# Reading a nanobody interface with a DUF2190 protein

The target was a bacterial DUF2190 domain-containing protein, possibly a single domain of it. Its site combined strands and loops, with small and hydrophobic residues among a few charged ones.

Target sequence: MNIPGLTTAKRAVGAVAPRRICVHGASDGLAAQAADGTALLIGISTDIPANDGQSFDVYRSGLAPVEYGGNVTRGNPLTADSLGRAIAATIPPAATTYIIGFAEESGVLGDIGSALIAPAVLPVSA

Starting nanobody (VHH): EVQLVESGGGLVQPGGSLRLSCAASGFTFSDRTMGWFRQAPGQEREFVALIIDGGGRTDYSDSARGRFTISRDNAKNTVYLQMNSLKPEDTGVYFCAASAAGLARGESGYAYWGQGTQVTVSS

In silico complex, binder last:
Amino acid sequence: MNIPGLTTAKRAVGAVAPRRICVHGASDGLAAQAADGTALLIGISTDIPANDGQSFDVYRSGLAPVEYGGNVTRGNPLTADSLGRAIAATIPPAATTYIIGFAEESGVLGDIGSALIAPAVLPVSA
Amino acid sequence: EVQLVESGGGLVQPGGSLRLSCAASGFTFSDRTMGWFRQAPGQEREFVALIIDGGGRTDYSDSARGRFTISRDNAKNTVYLQMNSLKPEDTGVYFCAASAAGLARGESGYAYWGQGTQVTVSS
């Protein structure tokens, strides 16, 4: 499900696949496909892929389609796997973990699910 | 073809200094975060330092902070690690790595890796 929200343009550093979680790049205006949940997750790419150096749009709010990287239950906080796919974050996390938001739909590896975009950080608990 | 080539490793006495270099090619160097990692025998590879851009925005592991300085020269496609006040626990293979992400302290955030250079700190 895709319900329009805030969308911003970025320039890709490296390839960005469709419906993948993104992070800021090394300079203002750059973004990259996420490779894990260790930095702020800023949004989700559209259904249009981007090559290195190309402009692309990033969904920054609302409900966005996202590819799942494993089993996800609706309501799970979502972090990124090594390919920028959404996976359920561990609660409590073993280390400080950034999330892109929360799963709106349950699904399995390879499904195009839906995420409510609500960037946040899960601190490691004592 | 992406290449990261480290140099400057060697044997040094405790308290000594070394400067590591990493020459990069095959990608737009100025768009990448550059990092240094190290691995002691039998240990996992651990983060040492990163530098996001030529403006000096950097981050360090707790063990490196205050003793090591990461820098880069975008004109030469080279990243450096100045290591001062070296201790035996700094011994290991030091790897240069490149990331598309702005901040990447974990090795999973780095797509390109060098082969490493040996640093040995002993009397």

Numbering is sequential along each chain and follows no antibody scheme. However plausible, the structures and binding effects here were all predicted, never measured. Each mutant was made from the incumbent, the best design up to that point, and its edits were kept only if it took over that role.

## 1. A101L

A101L enlarged a CDR3 alanine that grazed target V23, H24, G25, A26 and A32. In this mutant, the binder's predicted hold was far weaker. No reliable pose emerged, so crowding by leucine is only a possible explanation.

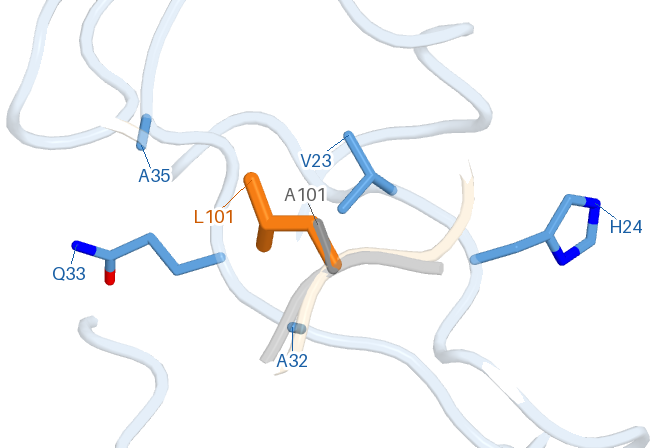
A101L, with the old side chain gray, the new one orange, and target V23, H24, A32, Q33 and A35 blue. Only one of the repeated predictions is pictured each time, with dashes for its possible hydrogen bonds; some don't hold up in repeat predictions, and the text doesn't count them.

## 2. S108H

S108H replaced a CDR3 serine that rested against target D36 and hydrogen-bonded to it. The mutant was predicted to perform far worse than the incumbent. It could not be placed with confidence; perhaps the histidine ring did not fit where a small hydroxyl had met the carboxylate.

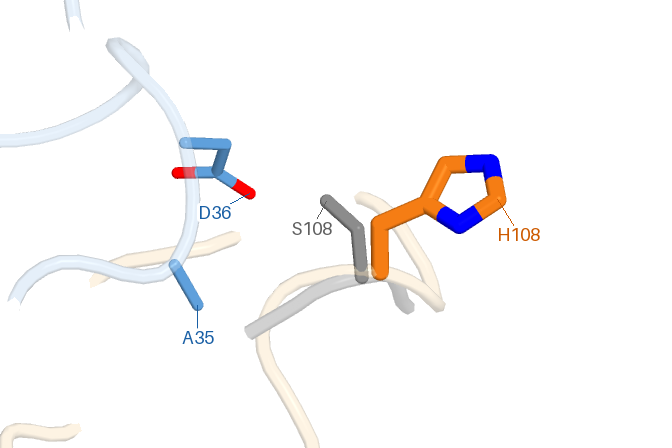
S108H, laid onto the earlier design's pose, with target A35 and D36.

## 3. A100P

A100P changed a CDR3 alanine that leaned on target V13. The edit was a predicted improvement for binding, and the mutant became the incumbent. Proline kept that contact and also reached target A32. Its ring probably suited this nonpolar pair, and may have stiffened the loop by restricting backbone rotation.

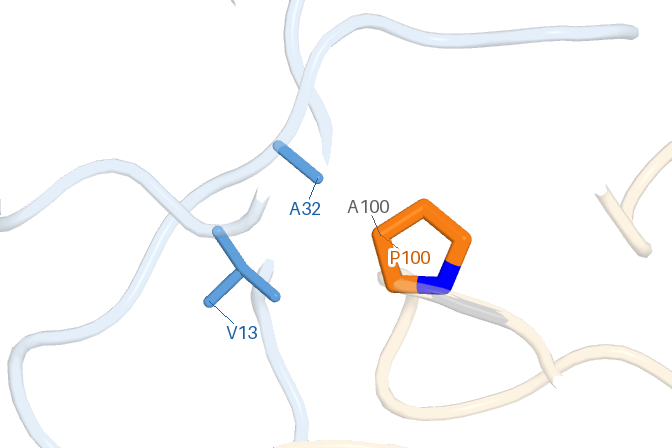
A100P with target V13 and A32.

## 4. G102E

G102E added a side chain to a CDR3 glycine whose backbone hydrogen-bonded to that of target H24. Relative to the incumbent, the edit was predicted to favor complex formation strongly, and it was carried forward. Glutamate retained the bond and lay against target G25 and A26. With no salt bridge apparent, packing and reduced backbone freedom are likelier explanations than charge.

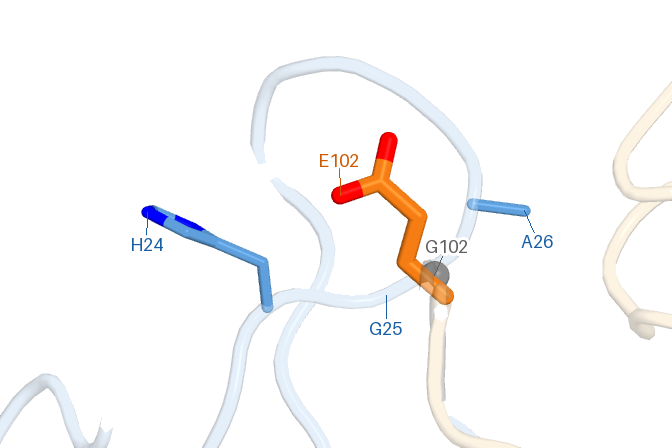
G102E with target H24, G25 and A26.

## 5. I52L

I52L swapped a CDR2 isoleucine, packed against target A26, for its isomer. The binder's modelled hold became far weaker. Leucine only brushed A26, and binder R57 lost its hydrogen bond to that residue's backbone, although binder D53 gained one to target S27. Side-chain shape seemingly mattered, since hydrophobicity hardly changed.

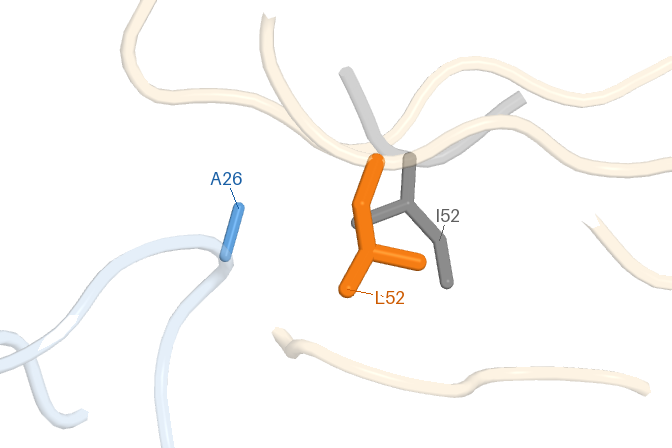
I52L with target A26.

## 6. L103G

L103G removed a CDR3 side chain that skimmed target A39. The mutant performed worse than the incumbent in the prediction. Glycine still skimmed A39 and binder A101 gained packing against target V23, but target A26 lost its hydrogen bond from binder R57 and its packing with binder E102. A more flexible loop may have shifted these neighbors.

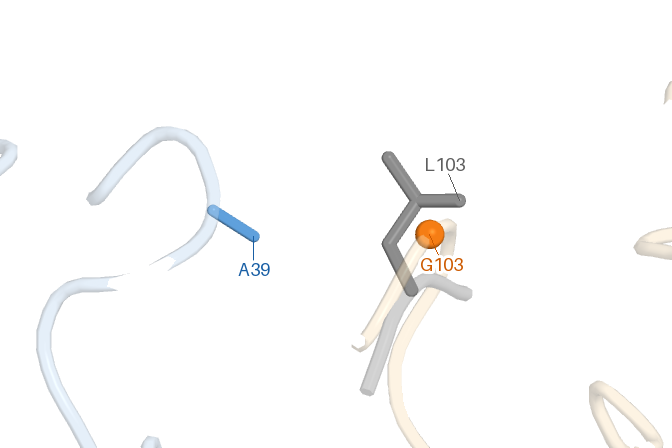
L103G with target A39.

## 7. R32K

R32K changed a CDR1 arginine that lay against target V13 and formed a salt bridge with target D52. The edit was a large setback for predicted binding. No dependable pose remained. Positive charge alone was apparently insufficient, perhaps because lysine lacks arginine's reach and flat, hydrogen-bonding guanidinium group.

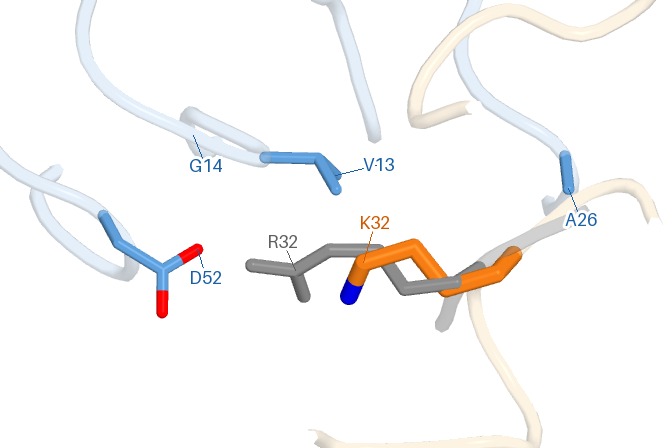
R32K with target V13, G14, A26 and D52.

## 8. D31L

D31L replaced a CDR1 aspartate that formed a salt bridge with target R11 and packed against target L30. Relative to the incumbent, it was predicted to disfavor complex formation. Leucine made only glancing contact with target R11, V13, A26 and L30, which probably could not repay the lost charge pairing.

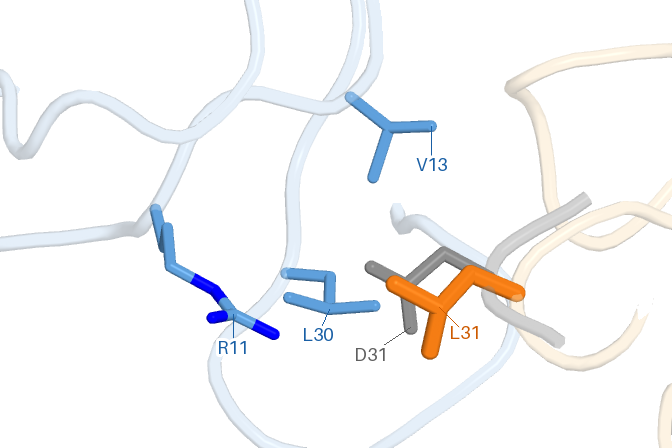
D31L with target R11, V13 and L30.

## 9. E102Y

E102Y replaced the CDR3 glutamate that shared a backbone hydrogen bond with target H24 and covered target G25 and A26. The binder's computed hold was far weaker. Tyrosine kept the bond but packed against H24 and G25, while binder R57 lost its bond to A26. The bulky ring may have fitted this target loop poorly.

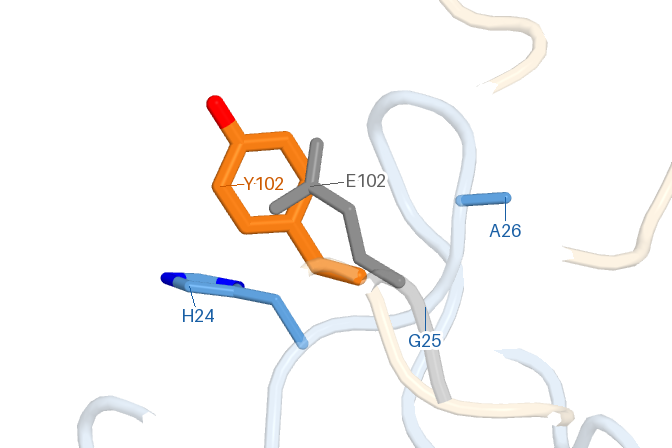
E102Y with target H24, G25 and A26.

## 10. L103I

L103I moved the branch point of the CDR3 leucine that lightly touched target A39. The mutant was predicted to perform on par with the incumbent and was not kept. Isoleucine packed more closely against A39, suggesting that this contact contributed little.

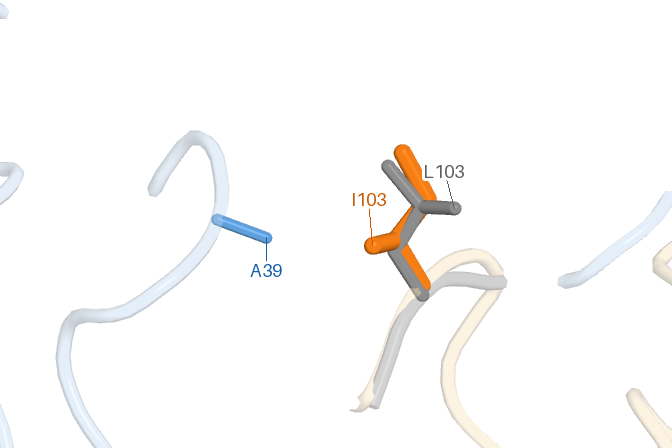
L103I with target A39.

## 11. R57V

R57V shortened the CDR2 residue that hydrogen-bonded to the backbone of target A26. In this binder, the edit was a major setback for modelled binding. Valine made no lasting contact with the target, presumably because its side chain offered neither the length nor a hydrogen-bond donor.

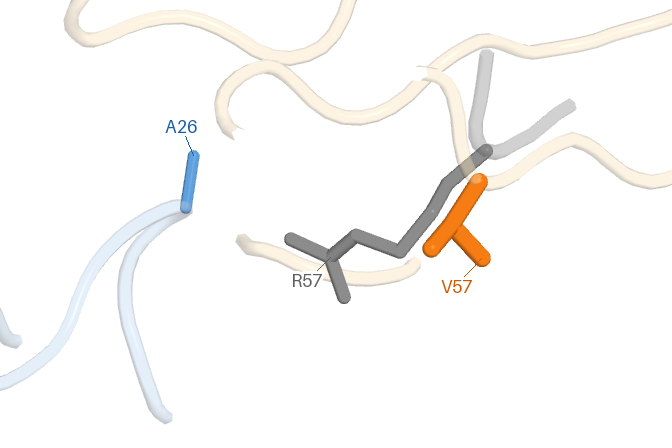
R57V with target A26.

## 12. P100Q

P100Q replaced the CDR3 proline seated against target V13 and A32. Compared with the incumbent, it was predicted to disfavor complex formation strongly. Glutamine packed against the same residues, so the contacts did not explain the result. Lost rigidity or a polar amide on a nonpolar patch might be responsible.

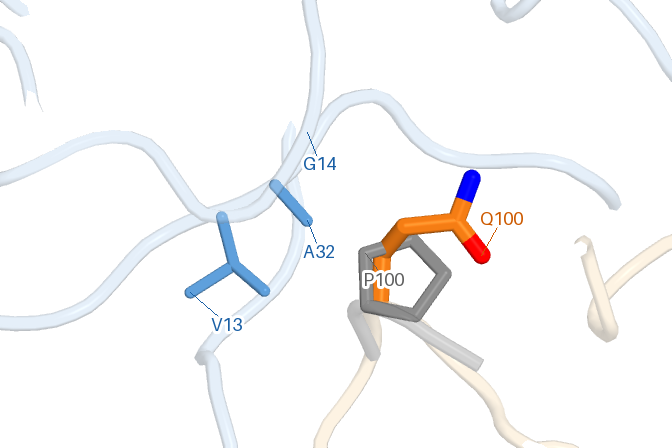
P100Q with target V13, G14 and A32.

## 13. T33L

T33L changed a CDR1 threonine in marginal contact with target A26. The binder's expected hold was far weaker, and its placement became uncertain. Leucine may have crowded the interface or disturbed the binder's own loops, but the contacts could not settle this.

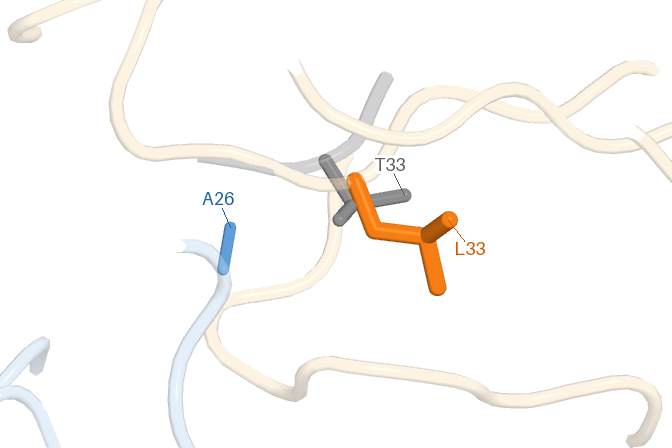
T33L with target A26.

## 14. A104Y and G106S

A104Y and G106S together changed two CDR3 residues that had no consistent contact with the target. The mutant was predicted to perform better than the incumbent and replaced it.

Binder Y104 packed against target V23, A35, D36 and A39 and hydrogen-bonded to the backbones of A35 and D36. Binder S106 also hydrogen-bonded to D36. Tyrosine's broad ring and hydroxyl plausibly suited a patch of small side chains and accessible backbone, while serine offered a compact donor. Neither edit was tested alone, so the gain could only be credited to the pair.

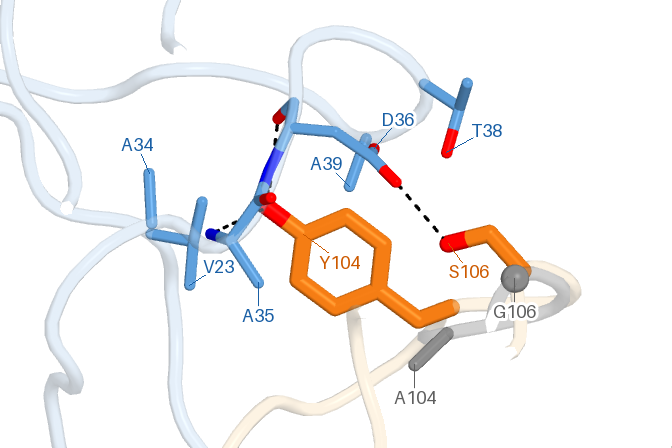
A104Y and G106S with target V23, A34, A35, D36, T38 and A39.

## 15. E102Y

E102Y was applied to the new incumbent, whose glutamate packed against target H24, G25 and A26 and retained the backbone bond to H24. The edit was a setback for predicted binding. Tyrosine preserved the bond but packed only against H24. Both tyrosine mutants gave up packing against target A26, which suggests that this contact mattered.

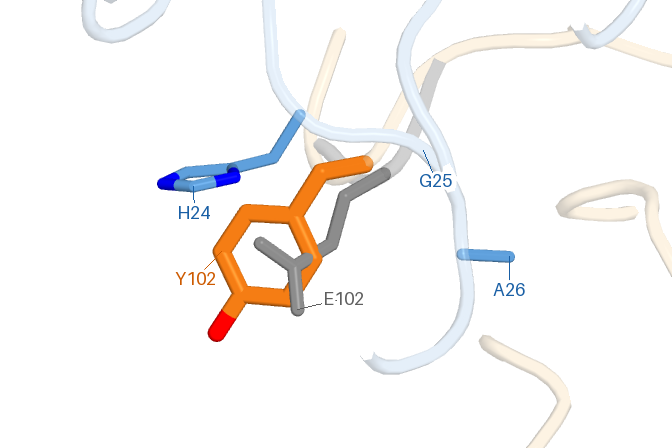
E102Y with target H24, G25 and A26.

## 16. D31L

D31L again replaced the CDR1 aspartate that paired with target R11 and rested on target L30. Relative to the incumbent, it was computed to disfavor complex formation. This time leucine packed against L30, but nonpolar contact apparently could not substitute for the salt bridge.

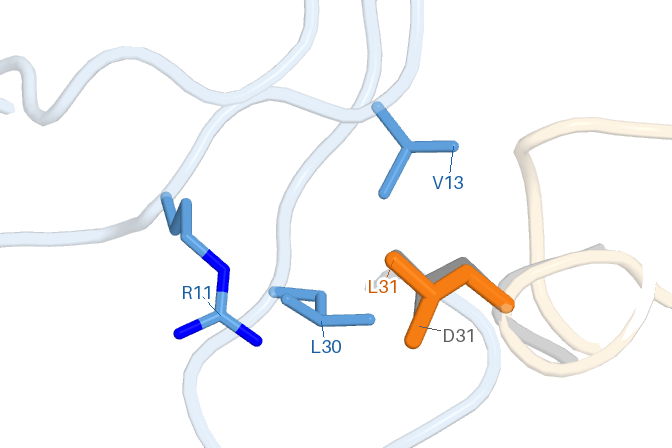
D31L with target R11, V13 and L30.

## 17. L103I

L103I again changed the CDR3 leucine that grazed target A39. The binder's predicted hold was essentially unchanged, and the incumbent stayed. Isoleucine also just grazed A39. Taken with the glycine result, this suggests that the position supported the loop more than it gripped the target.

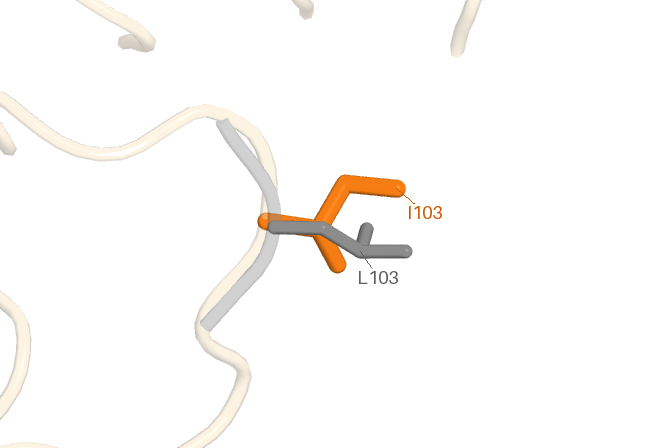
L103I, with no target residue close enough to be drawn.

## The best design and what the target wants

The best design was mutant 14, carrying A100P, G102E, A104Y and G106S. Its predicted binding was far better than the starting design's, and its interface was modelled with confidence.

Final sequence: EVQLVESGGGLVQPGGSLRLSCAASGFTFSDRTMGWFRQAPGQEREFVALIIDGGGRTDYSDSARGRFTISRDNAKNTVYLQMNSLKPEDTGVYFCAASPAELYRSESGYAYWGQGTQVTVSS

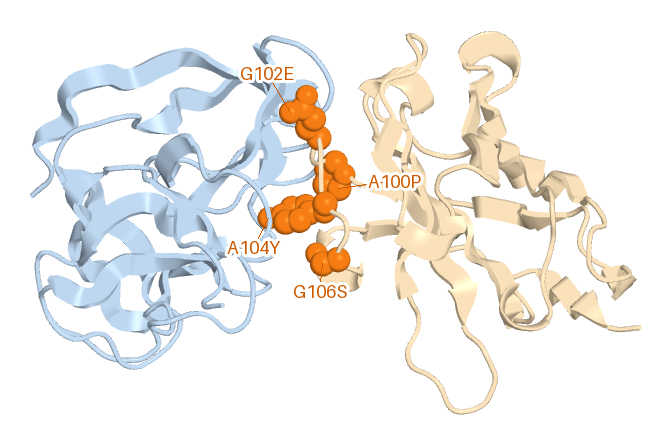
The whole final complex, with the target pale blue, the binder pale orange and the side chains that differ from the start as orange spheres.

In CDR3, the predictions favored proline at 100 against target V13 and A32, and glutamate at 102 along target H24 to A26. They also favored tyrosine at 104 together with serine at 106, joining binder S108 around target D36. At binder position 103, leucine and isoleucine served about equally.

In CDR1, they favored complementary charges, with binder D31 facing target R11 and binder R32 facing target D52. In CDR2, they favored I52 for packing against target A26 and R57 for reaching its backbone.

On the binder, the predictions argued against bulkier replacements for T33, A101 and S108, and against glutamine at 100, tyrosine at 102, glycine at 103 or nonpolar residues at 31 and 57. Even the conservative edits R32K and I52L fared badly, so this target appeared to want the particular shape of a side chain as well as its chemistry.